Tuning a minibinder against a Bacteroidales ATP-binding protein

The starting design is a 64-residue minibinder that rests its first and third helices against an ATP-binding protein from Bacteroidales. Every structure and binding outcome here is a computed prediction, with no affinity measurement behind it.

Target: MTEEMAYNYLLAACMAEVEYRHREFIYNDEVKSQLNQMAHWLTSNDSKFGVLLCGECGNGKSTMLKAFQQLLNHLEIPNPDDHSRYGIRIVDAKYIAQLCKDDYQKFLELAKTDMLGIDDLGTEPMEVLAYGNVYTPVIDLLTKRYDEQLFTFITTNLTPQKIREHYKDRIADRLNEMVEKIIYSNDSYRTI

Starting binder: MSPEERFDSRFRLRILEELEELHDILYGLNQLLDIYGDGFQGELDDYFRERPYSRELFYLFFRQ

Predicted structure:
Amino acid sequence: MTEEMAYNYLLAACMAEVEYRHREFIYNDEVKSQLNQMAHWLTSNDSKFGVLLCGECGNGKSTMLKAFQQLLNHLEIPNPDDHSRYGIRIVDAKYIAQLCKDDYQKFLELAKTDMLGIDDLGTEPMEVLAYGNVYTPVIDLLTKRYDEQLFTFITTNLTPQKIREHYKDRIADRLNEMVEKIIYSNDSYRTI
Amino acid sequence: MSPEERFDSRFRLRILEELEELHDILYGLNQLLDIYGDGFQGELDDYFRERPYSRELFYLFFRQ
Repeated sequence: MTEEMAYNYLLAACMAEVEYRHREFIYNDEVKSQLNQMAHWLTSNDSKFGVLLCGECGNGKSTMLKAFQQLLNHLEIPNPDDHSRYGIRIVDAKYIAQLCKDDYQKFLELAKTDMLGIDDLGTEPMEVLAYGNVYTPVIDLLTKRYDEQLFTFITTNLTPQKIREHYKDRIADRLNEMVEKIIYSNDSYRTI
Repeated sequence: MSPEERFDSRFRLRILEELEELHDILYGLNQLLDIYGDGFQGELDDYFRERPYSRELFYLFFRQ
């Protein structure tokens, strides 16, 4: 599979996802750059075991995550442990924090999910109070996934600098080791 | 923990292998459609009946 072919399949998945949402697909230089980086990540031998789509608020990050999820679902990749299929489970970062409060055992199971998509990282409360303790649910989940090298696909409206400010050096360094950063920017709209 | 219970560090290679298989199937279907024309359309429609995503990719890449 060439990088160009991977690019074209990712492009088709994005177009299908945008059409499913009844929106117009806008194919500009930023989208081309993002697809190139995704295709490079997918086809590189030394790629990290996940992706982080980050940058200022804009269209496309959640669409790319869902497009990739649907592409994988279509491939019907068998799970060798049972006769199910691999797929990305997508949750909001806020849901992770809420689940830690509501059902700690299910939070632990979520943290071990083979392929996890985390949408809108940075929107969650840093700490939650539950069971007489203070927890940092998203930090704890990310640490578990780093330690076990579990596939993680993350979207955030935070810039790389703001990720480090928000989660501090230790977590930002772990993210750099576990995921390939692809930066989404709207600066092309604000040239003046 | 079995190797299958741990996320394979080469999971991306599995994705690429499955994408290549899909591409080879669609390329082959396109060659058959080029050879047989409307005579193959029924079989092509049967293949895509339960594979609407593959149908979308096929027409996007080969039949524009």

Along the binder's first helix, Phe7, Phe11, Ile15, Leu16 and Leu19 cover a largely hydrophobic target surface that includes Leu42, Leu72, Leu75 and Phe151. Further along, binder His23 meets target Met5 and Tyr9. From the third helix, Tyr53, Leu57, Leu60 and Phe61 lean on the target helix that carries Tyr9, Ala12 and Ala16. Each round makes substitutions in the best design so far, and residues belong to the binder unless marked as the target's.

Round 1. Q: Are Glu4 to Thr, Ser9 to Tyr and Leu60 to Lys predicted to weaken or strengthen association with the target? A: Strengthen it, and all three are carried forward. Positions 4 and 9 make no steady contact before or after, while position 60 gives up its packing on target Ala12. The contacts do not explain the gain, and no single substitution can take the credit.

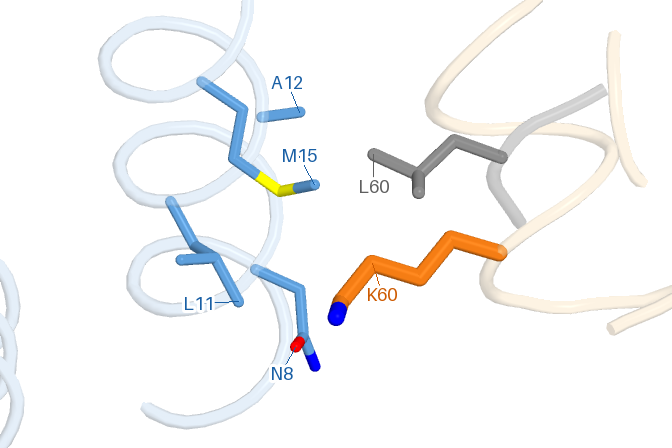
Leu60 to Lys near target Asn8, Leu11, Ala12 and Met15, with the old side chain gray, the new one orange and target residues blue. Only one of the repeated predictions is pictured each time, with dashes for its possible hydrogen bonds; the text follows the consensus of the predictions, so the two can differ.

Round 2. Q: Are Thr4 to Glu, Asp8 to Glu and Arg12 to Lys likely to make the binder stickier? A: No, it is predicted to be less sticky, so they are dropped. Glu4 gains hydrogen bonds to target Gln149, and Glu8 only grazes a target loop. Arg12 hydrogen-bonds to the backbone of target Leu42 and Ser44, whereas lysine reaches target Trp41 and Ser44. Arginine's broad head may suit this backbone better, but its effect is not isolated.

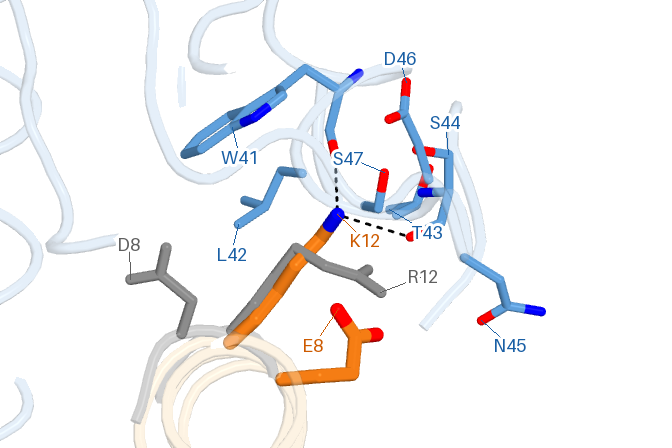
Arg12 to Lys and Asp8 to Glu beside the target stretch from Trp41 to Ser47.

Round 3. Q: True or false: relative to the best design so far, Arg14 to Val and His23 to Val would favor predicted binding? A: False; they are expected to disfavor it heavily, and neither stays. Arg14 normally lies against target Ile77, while His23 touches target Met5 and hydrogen-bonds to target Tyr9. The variant cannot be placed reliably on the target, so the valines' contacts are unknown.

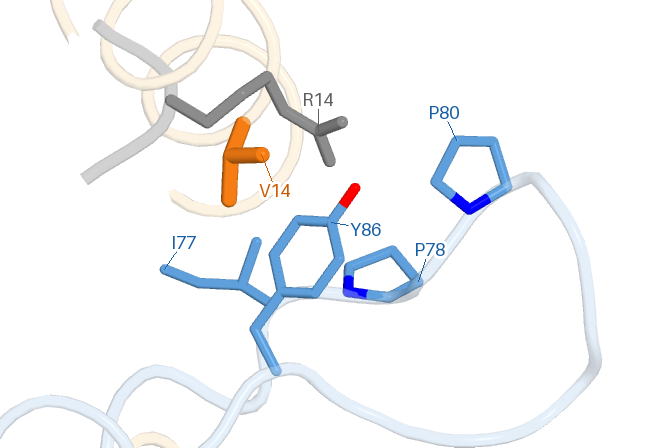
Arg14 to Val, with the variant laid onto the earlier design's pose, near target Ile77, Pro78, Pro80 and Tyr86.

Round 4. Q: What's the binding verdict on Lys60 to Asp? A: Unfavorable: weaker predicted binding, so lysine stays. Neither side chain holds a steady contact in this comparison, though Tyr53 loses touch with target Gln70. A short, negative side chain may be a poor neighbor for a target helix that presents nonpolar residues and acidic Glu19.

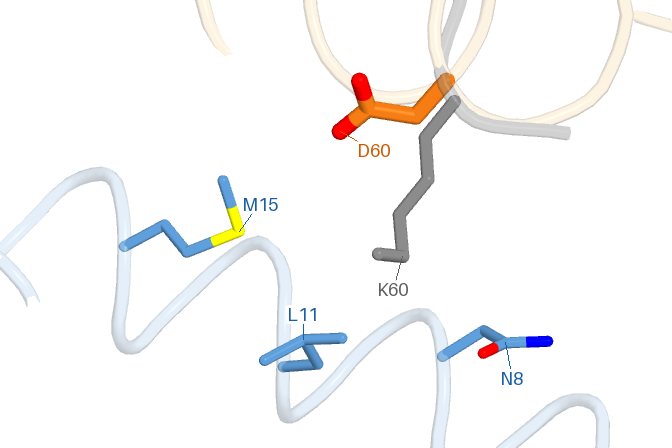
Lys60 to Asp near target Asn8, Leu11 and Met15.

Round 5. Q: Do Thr4 to Gln, His23 to Ile and Glu56 to Phe weaken or strengthen the modelled association? A: They are predicted to weaken it greatly and are discarded. Thr4 has no steady contact to lose, and replacing Glu56 removes a like charge near target Glu19. Isoleucine, however, cannot make histidine's hydrogen bond to target Tyr9. That makes position 23 a suspect, although there is no trustworthy bound structure to inspect.

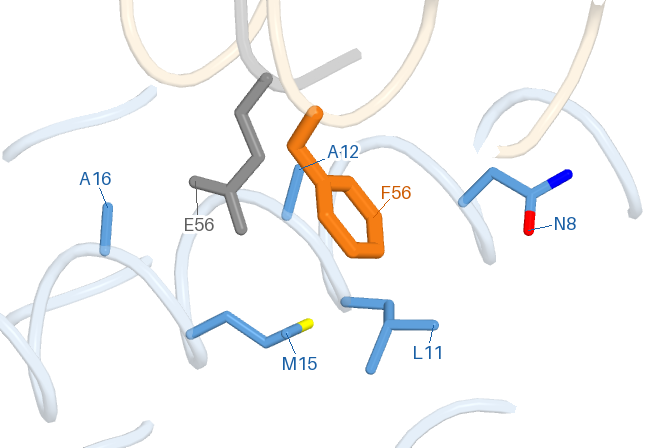
Glu56 to Phe near target Ala12, Met15 and Ala16.

Round 6. Q: Is Arg51 to Val likely to make the binder stickier? A: No, predicted binding is about unchanged, and Arg51 stays. This loop arginine has no lasting contact, and valine only brushes target His74, so little seems to be at stake here.

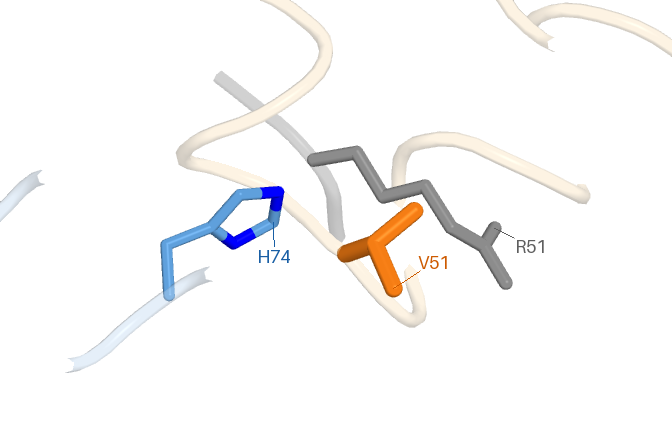
Arg51 to Val beside target His74.

Round 7. Q: True or false: Phe7 to His, Arg10 to Leu and Arg51 to His would favor predicted binding? A: False; they are expected to disfavor it and are set aside. Phe7 rests on target Phe151, and Arg10 skims target Pro80, Asp81 and Tyr86. None of the new side chains makes a steady contact. Losing the aromatic packing is a plausible cause, though the round cannot separate the substitutions.

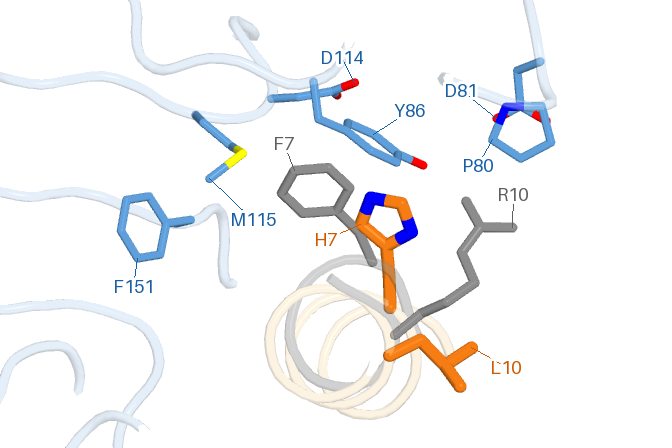
Phe7 to His and Arg10 to Leu among target Asp81, Tyr86, Met115 and Phe151.

Round 8. Q: What's the binding verdict on Phe61 to Val? A: Favorable: much stronger predicted binding, making this the best design so far. Phenylalanine touches target Asn8 in the preceding design, while valine sits against both target Asn8 and Tyr9. As the only substitution, it earns the credit. The smaller side chain perhaps lets the third helix settle more comfortably, since the contact change alone is modest for so large a gain.

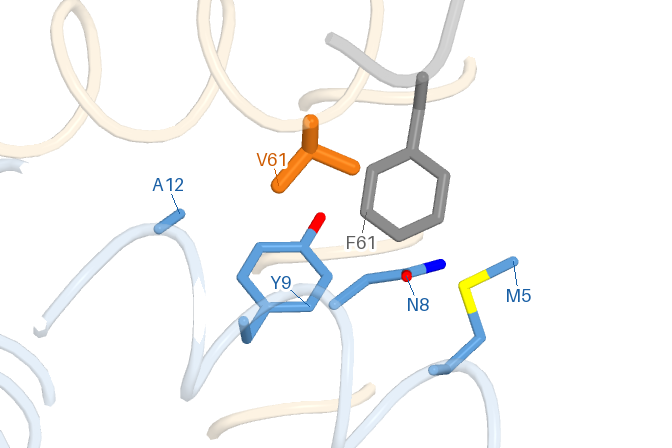
Phe61 to Val near target Met5, Asn8, Tyr9 and Ala12.

Round 9. Q: Is His23 to Val, on its own, predicted to weaken or strengthen the association? A: Weaken it greatly, so histidine stays. Valine still reaches target Met5 but loses both the packing and the hydrogen bond with target Tyr9. Lys60, which by now touches target Ala16, loses that contact too. The site appears to need a ring that can hydrogen-bond, which would also fit rounds 3 and 5.

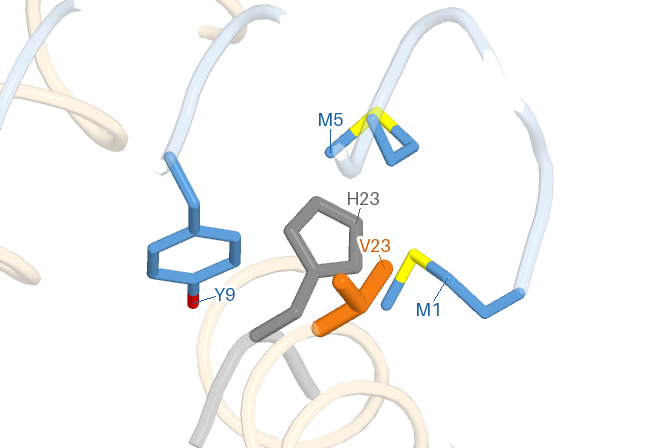
His23 to Val beside target Met1, Met5 and Tyr9.

Round 10. Q: Are Phe7 to Leu, Leu19 to Phe and Leu57 to Ile likely to make the binder stickier? A: No, it is predicted to be far less sticky, and none is kept. Position 7 moves from target Phe151 to target Tyr86 and Asp114, Phe19 adds target Leu71, and Ile57 keeps leucine's partners. Elsewhere the first helix gains contacts while the third loses some, including Ser54's hydrogen bond to target His74. Extra bulk at 19 may disturb how the helices sit.

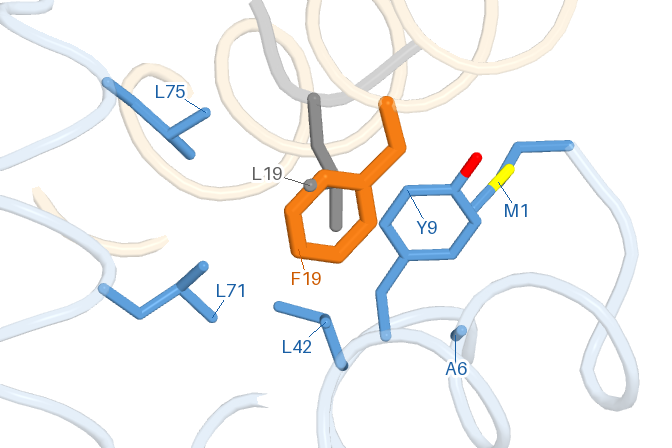
Leu19 to Phe among target Met1, Tyr9, Leu71 and Leu75.

Round 11. Q: True or false: Arg14 to Trp and Leu19 to Tyr would favor predicted binding? A: False; they are expected to disfavor it sharply and are dropped. Trp14 keeps target Ile77 and adds target Pro78, while Tyr19 trades target Met1 for target Leu71. The binder shifts, pulling Arg12 and Leu16 out of their packing on target Leu42. One or both large rings may not fit the original pose.

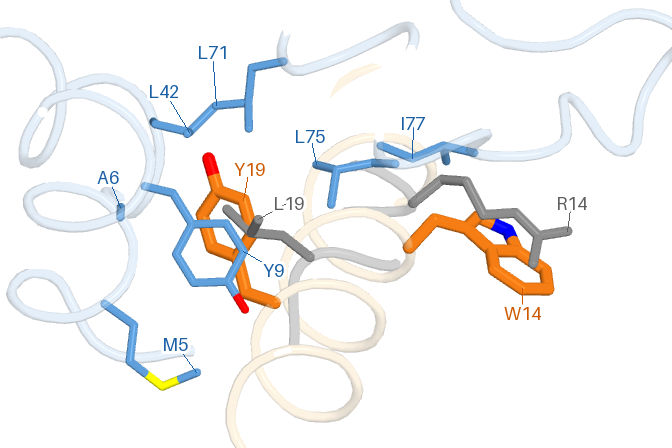
Leu19 to Tyr and Arg14 to Trp near target Tyr9, Leu42, Leu71, Leu75 and Ile77.

Round 12. Q: What's the binding verdict on Arg10 to His and Glu56 to Val? A: Indifferent: no real change is predicted, and neither is adopted. His10 loses the salt bridge that Arg10 makes with target Asp81 in this design. Val56 removes the like charge near target Glu19 and rests on target Ala16. The effects may cancel, or both may be small.

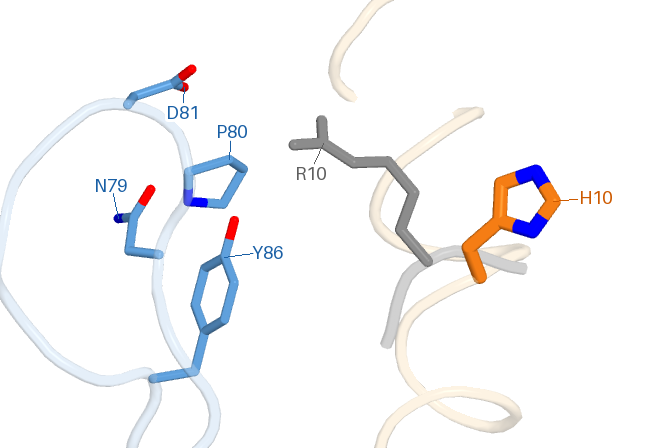
Arg10 to His near target Asn79, Pro80, Asp81 and Tyr86.

Round 13. Q: Are Leu13 to Arg and Ile15 to Phe predicted to weaken or strengthen the association? A: Strengthen it, and both join the best design so far. Position 13 goes from no steady contact to a glancing one with target Asn45. Phe15 keeps isoleucine's partners, target Leu72 and Ile77, and adds target Leu42, Phe68, Leu71 and Leu75. Filling this hydrophobic pocket is a plausible explanation, though Phe15 is not tested alone.

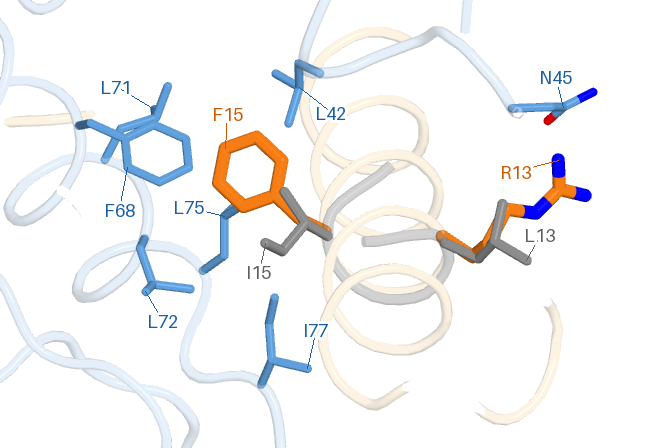
Ile15 to Phe and Leu13 to Arg with target Leu42, Asn45, Phe68, Leu71, Leu72, Leu75 and Ile77.

Round 14. Q: Are binder Tyr9 to Phe and Leu19 to Phe likely to make it stickier? A: No, it is predicted to be less sticky, so both are dropped. Position 9 loses its contact with target Asn45, and Phe19 adds target Ala6, Leu42 and Leu71. Meanwhile, Arg6 loses its hydrogen bond to the backbone of target Ser47, and Phe7 changes partners. A ring at 19 may again be touching more at the expense of fit elsewhere.

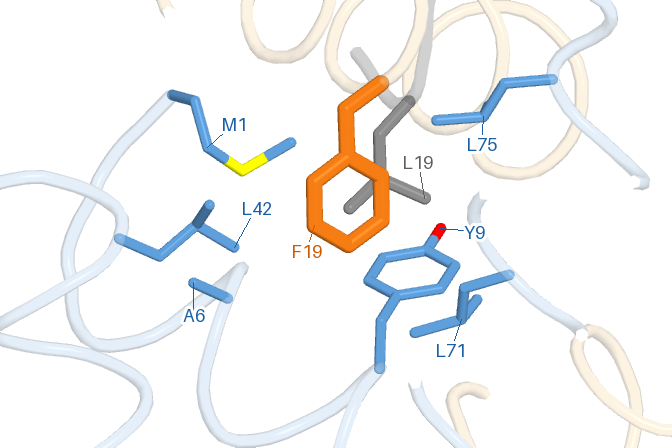
Leu19 to Phe surrounded by target Met1, Ala6, Tyr9, Leu42, Leu71 and Leu75.

Round 15. Q: True or false: Phe7 to Arg, Asp8 to His and Lys60 to Phe would favor predicted binding? A: False; it is expected to stay about the same, and none is carried forward. Arg7 swaps phenylalanine's packing for a salt bridge with target Asp81, while His8 picks up target Leu150 and Phe151, perhaps compensating. Phe60 covers target Ala12, Met15 and Ala16 as Lys60 now does, but lacks lysine's salt bridge to target Glu19.

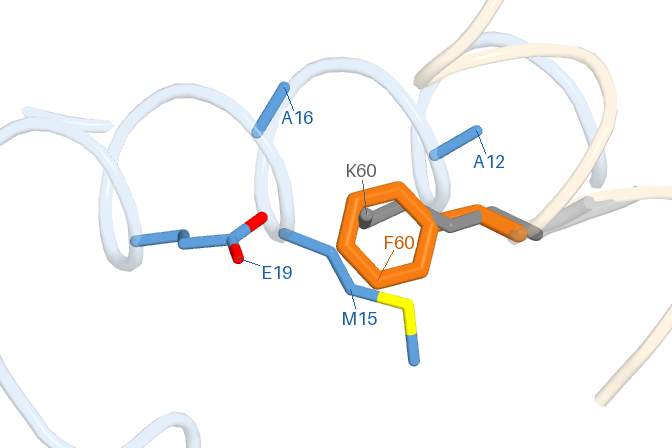
Lys60 to Phe beside target Ala12, Met15, Ala16 and Glu19.

Round 16. Q: What's the binding verdict on Ile35 to Glu? A: Indifferent: no real change in predicted binding, and Ile35 stays. This part of the first helix lies away from the target, and neither side chain makes a steady contact.

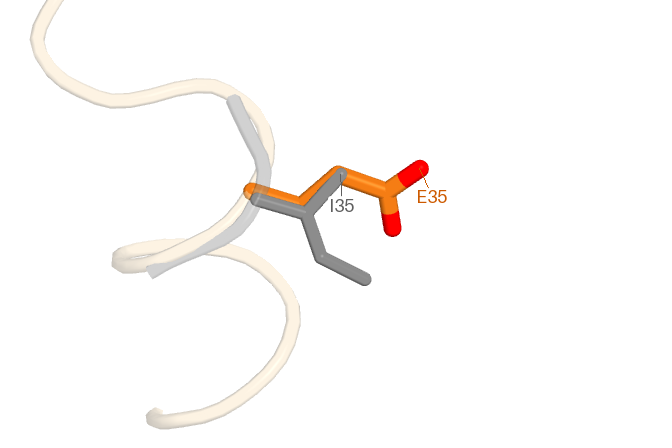
Ile35 to Glu, with no target residue close enough to be drawn.

The best design overall comes from round 13 and carries Glu4 to Thr, Ser9 to Tyr, Leu13 to Arg, Ile15 to Phe, Leu60 to Lys and Phe61 to Val. It is predicted to bind far better than the start, with a confidently modelled interface.

Final binder: MSPTERFDYRFRRRFLEELEELHDILYGLNQLLDIYGDGFQGELDDYFRERPYSRELFYKVFRQ

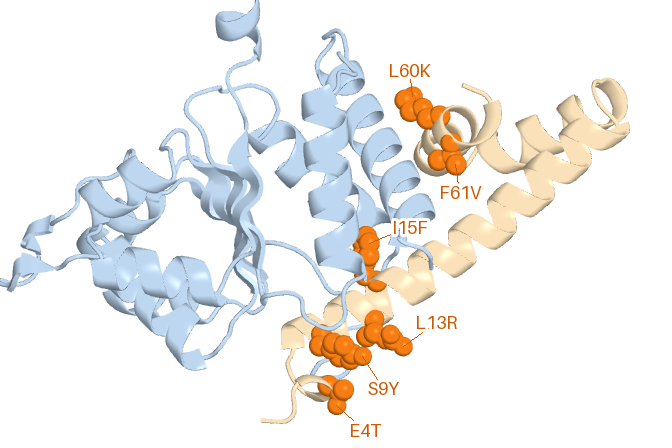
The whole final complex, with the target pale blue, the binder pale orange and side chains that differ from the start as orange spheres.

So what does this target want? The predictions favor a first helix with a hydrophobic face of Phe7, Phe11, Phe15, Leu16 and Leu19, sized to fit: an aromatic ring at 15, but leucine at 19. Polar contacts flank that face, with Arg12 bonding to the target backbone around Leu42 and His23 to target Tyr9. On the third helix, they favor a small valine at 61, alongside the packing of Tyr53 and Leu57. Lysine suits position 60, although its salt bridge does not appear essential.

The predictions argue against valine or isoleucine at 23, aspartate at 60 and aromatic rings at 19, though those rings are only tried alongside other substitutions. Losing contact with target Phe151 also looks risky, while positions 35 and 51 appear tolerant. Above all, they favor side chains that fit without unsettling the rest of the interface.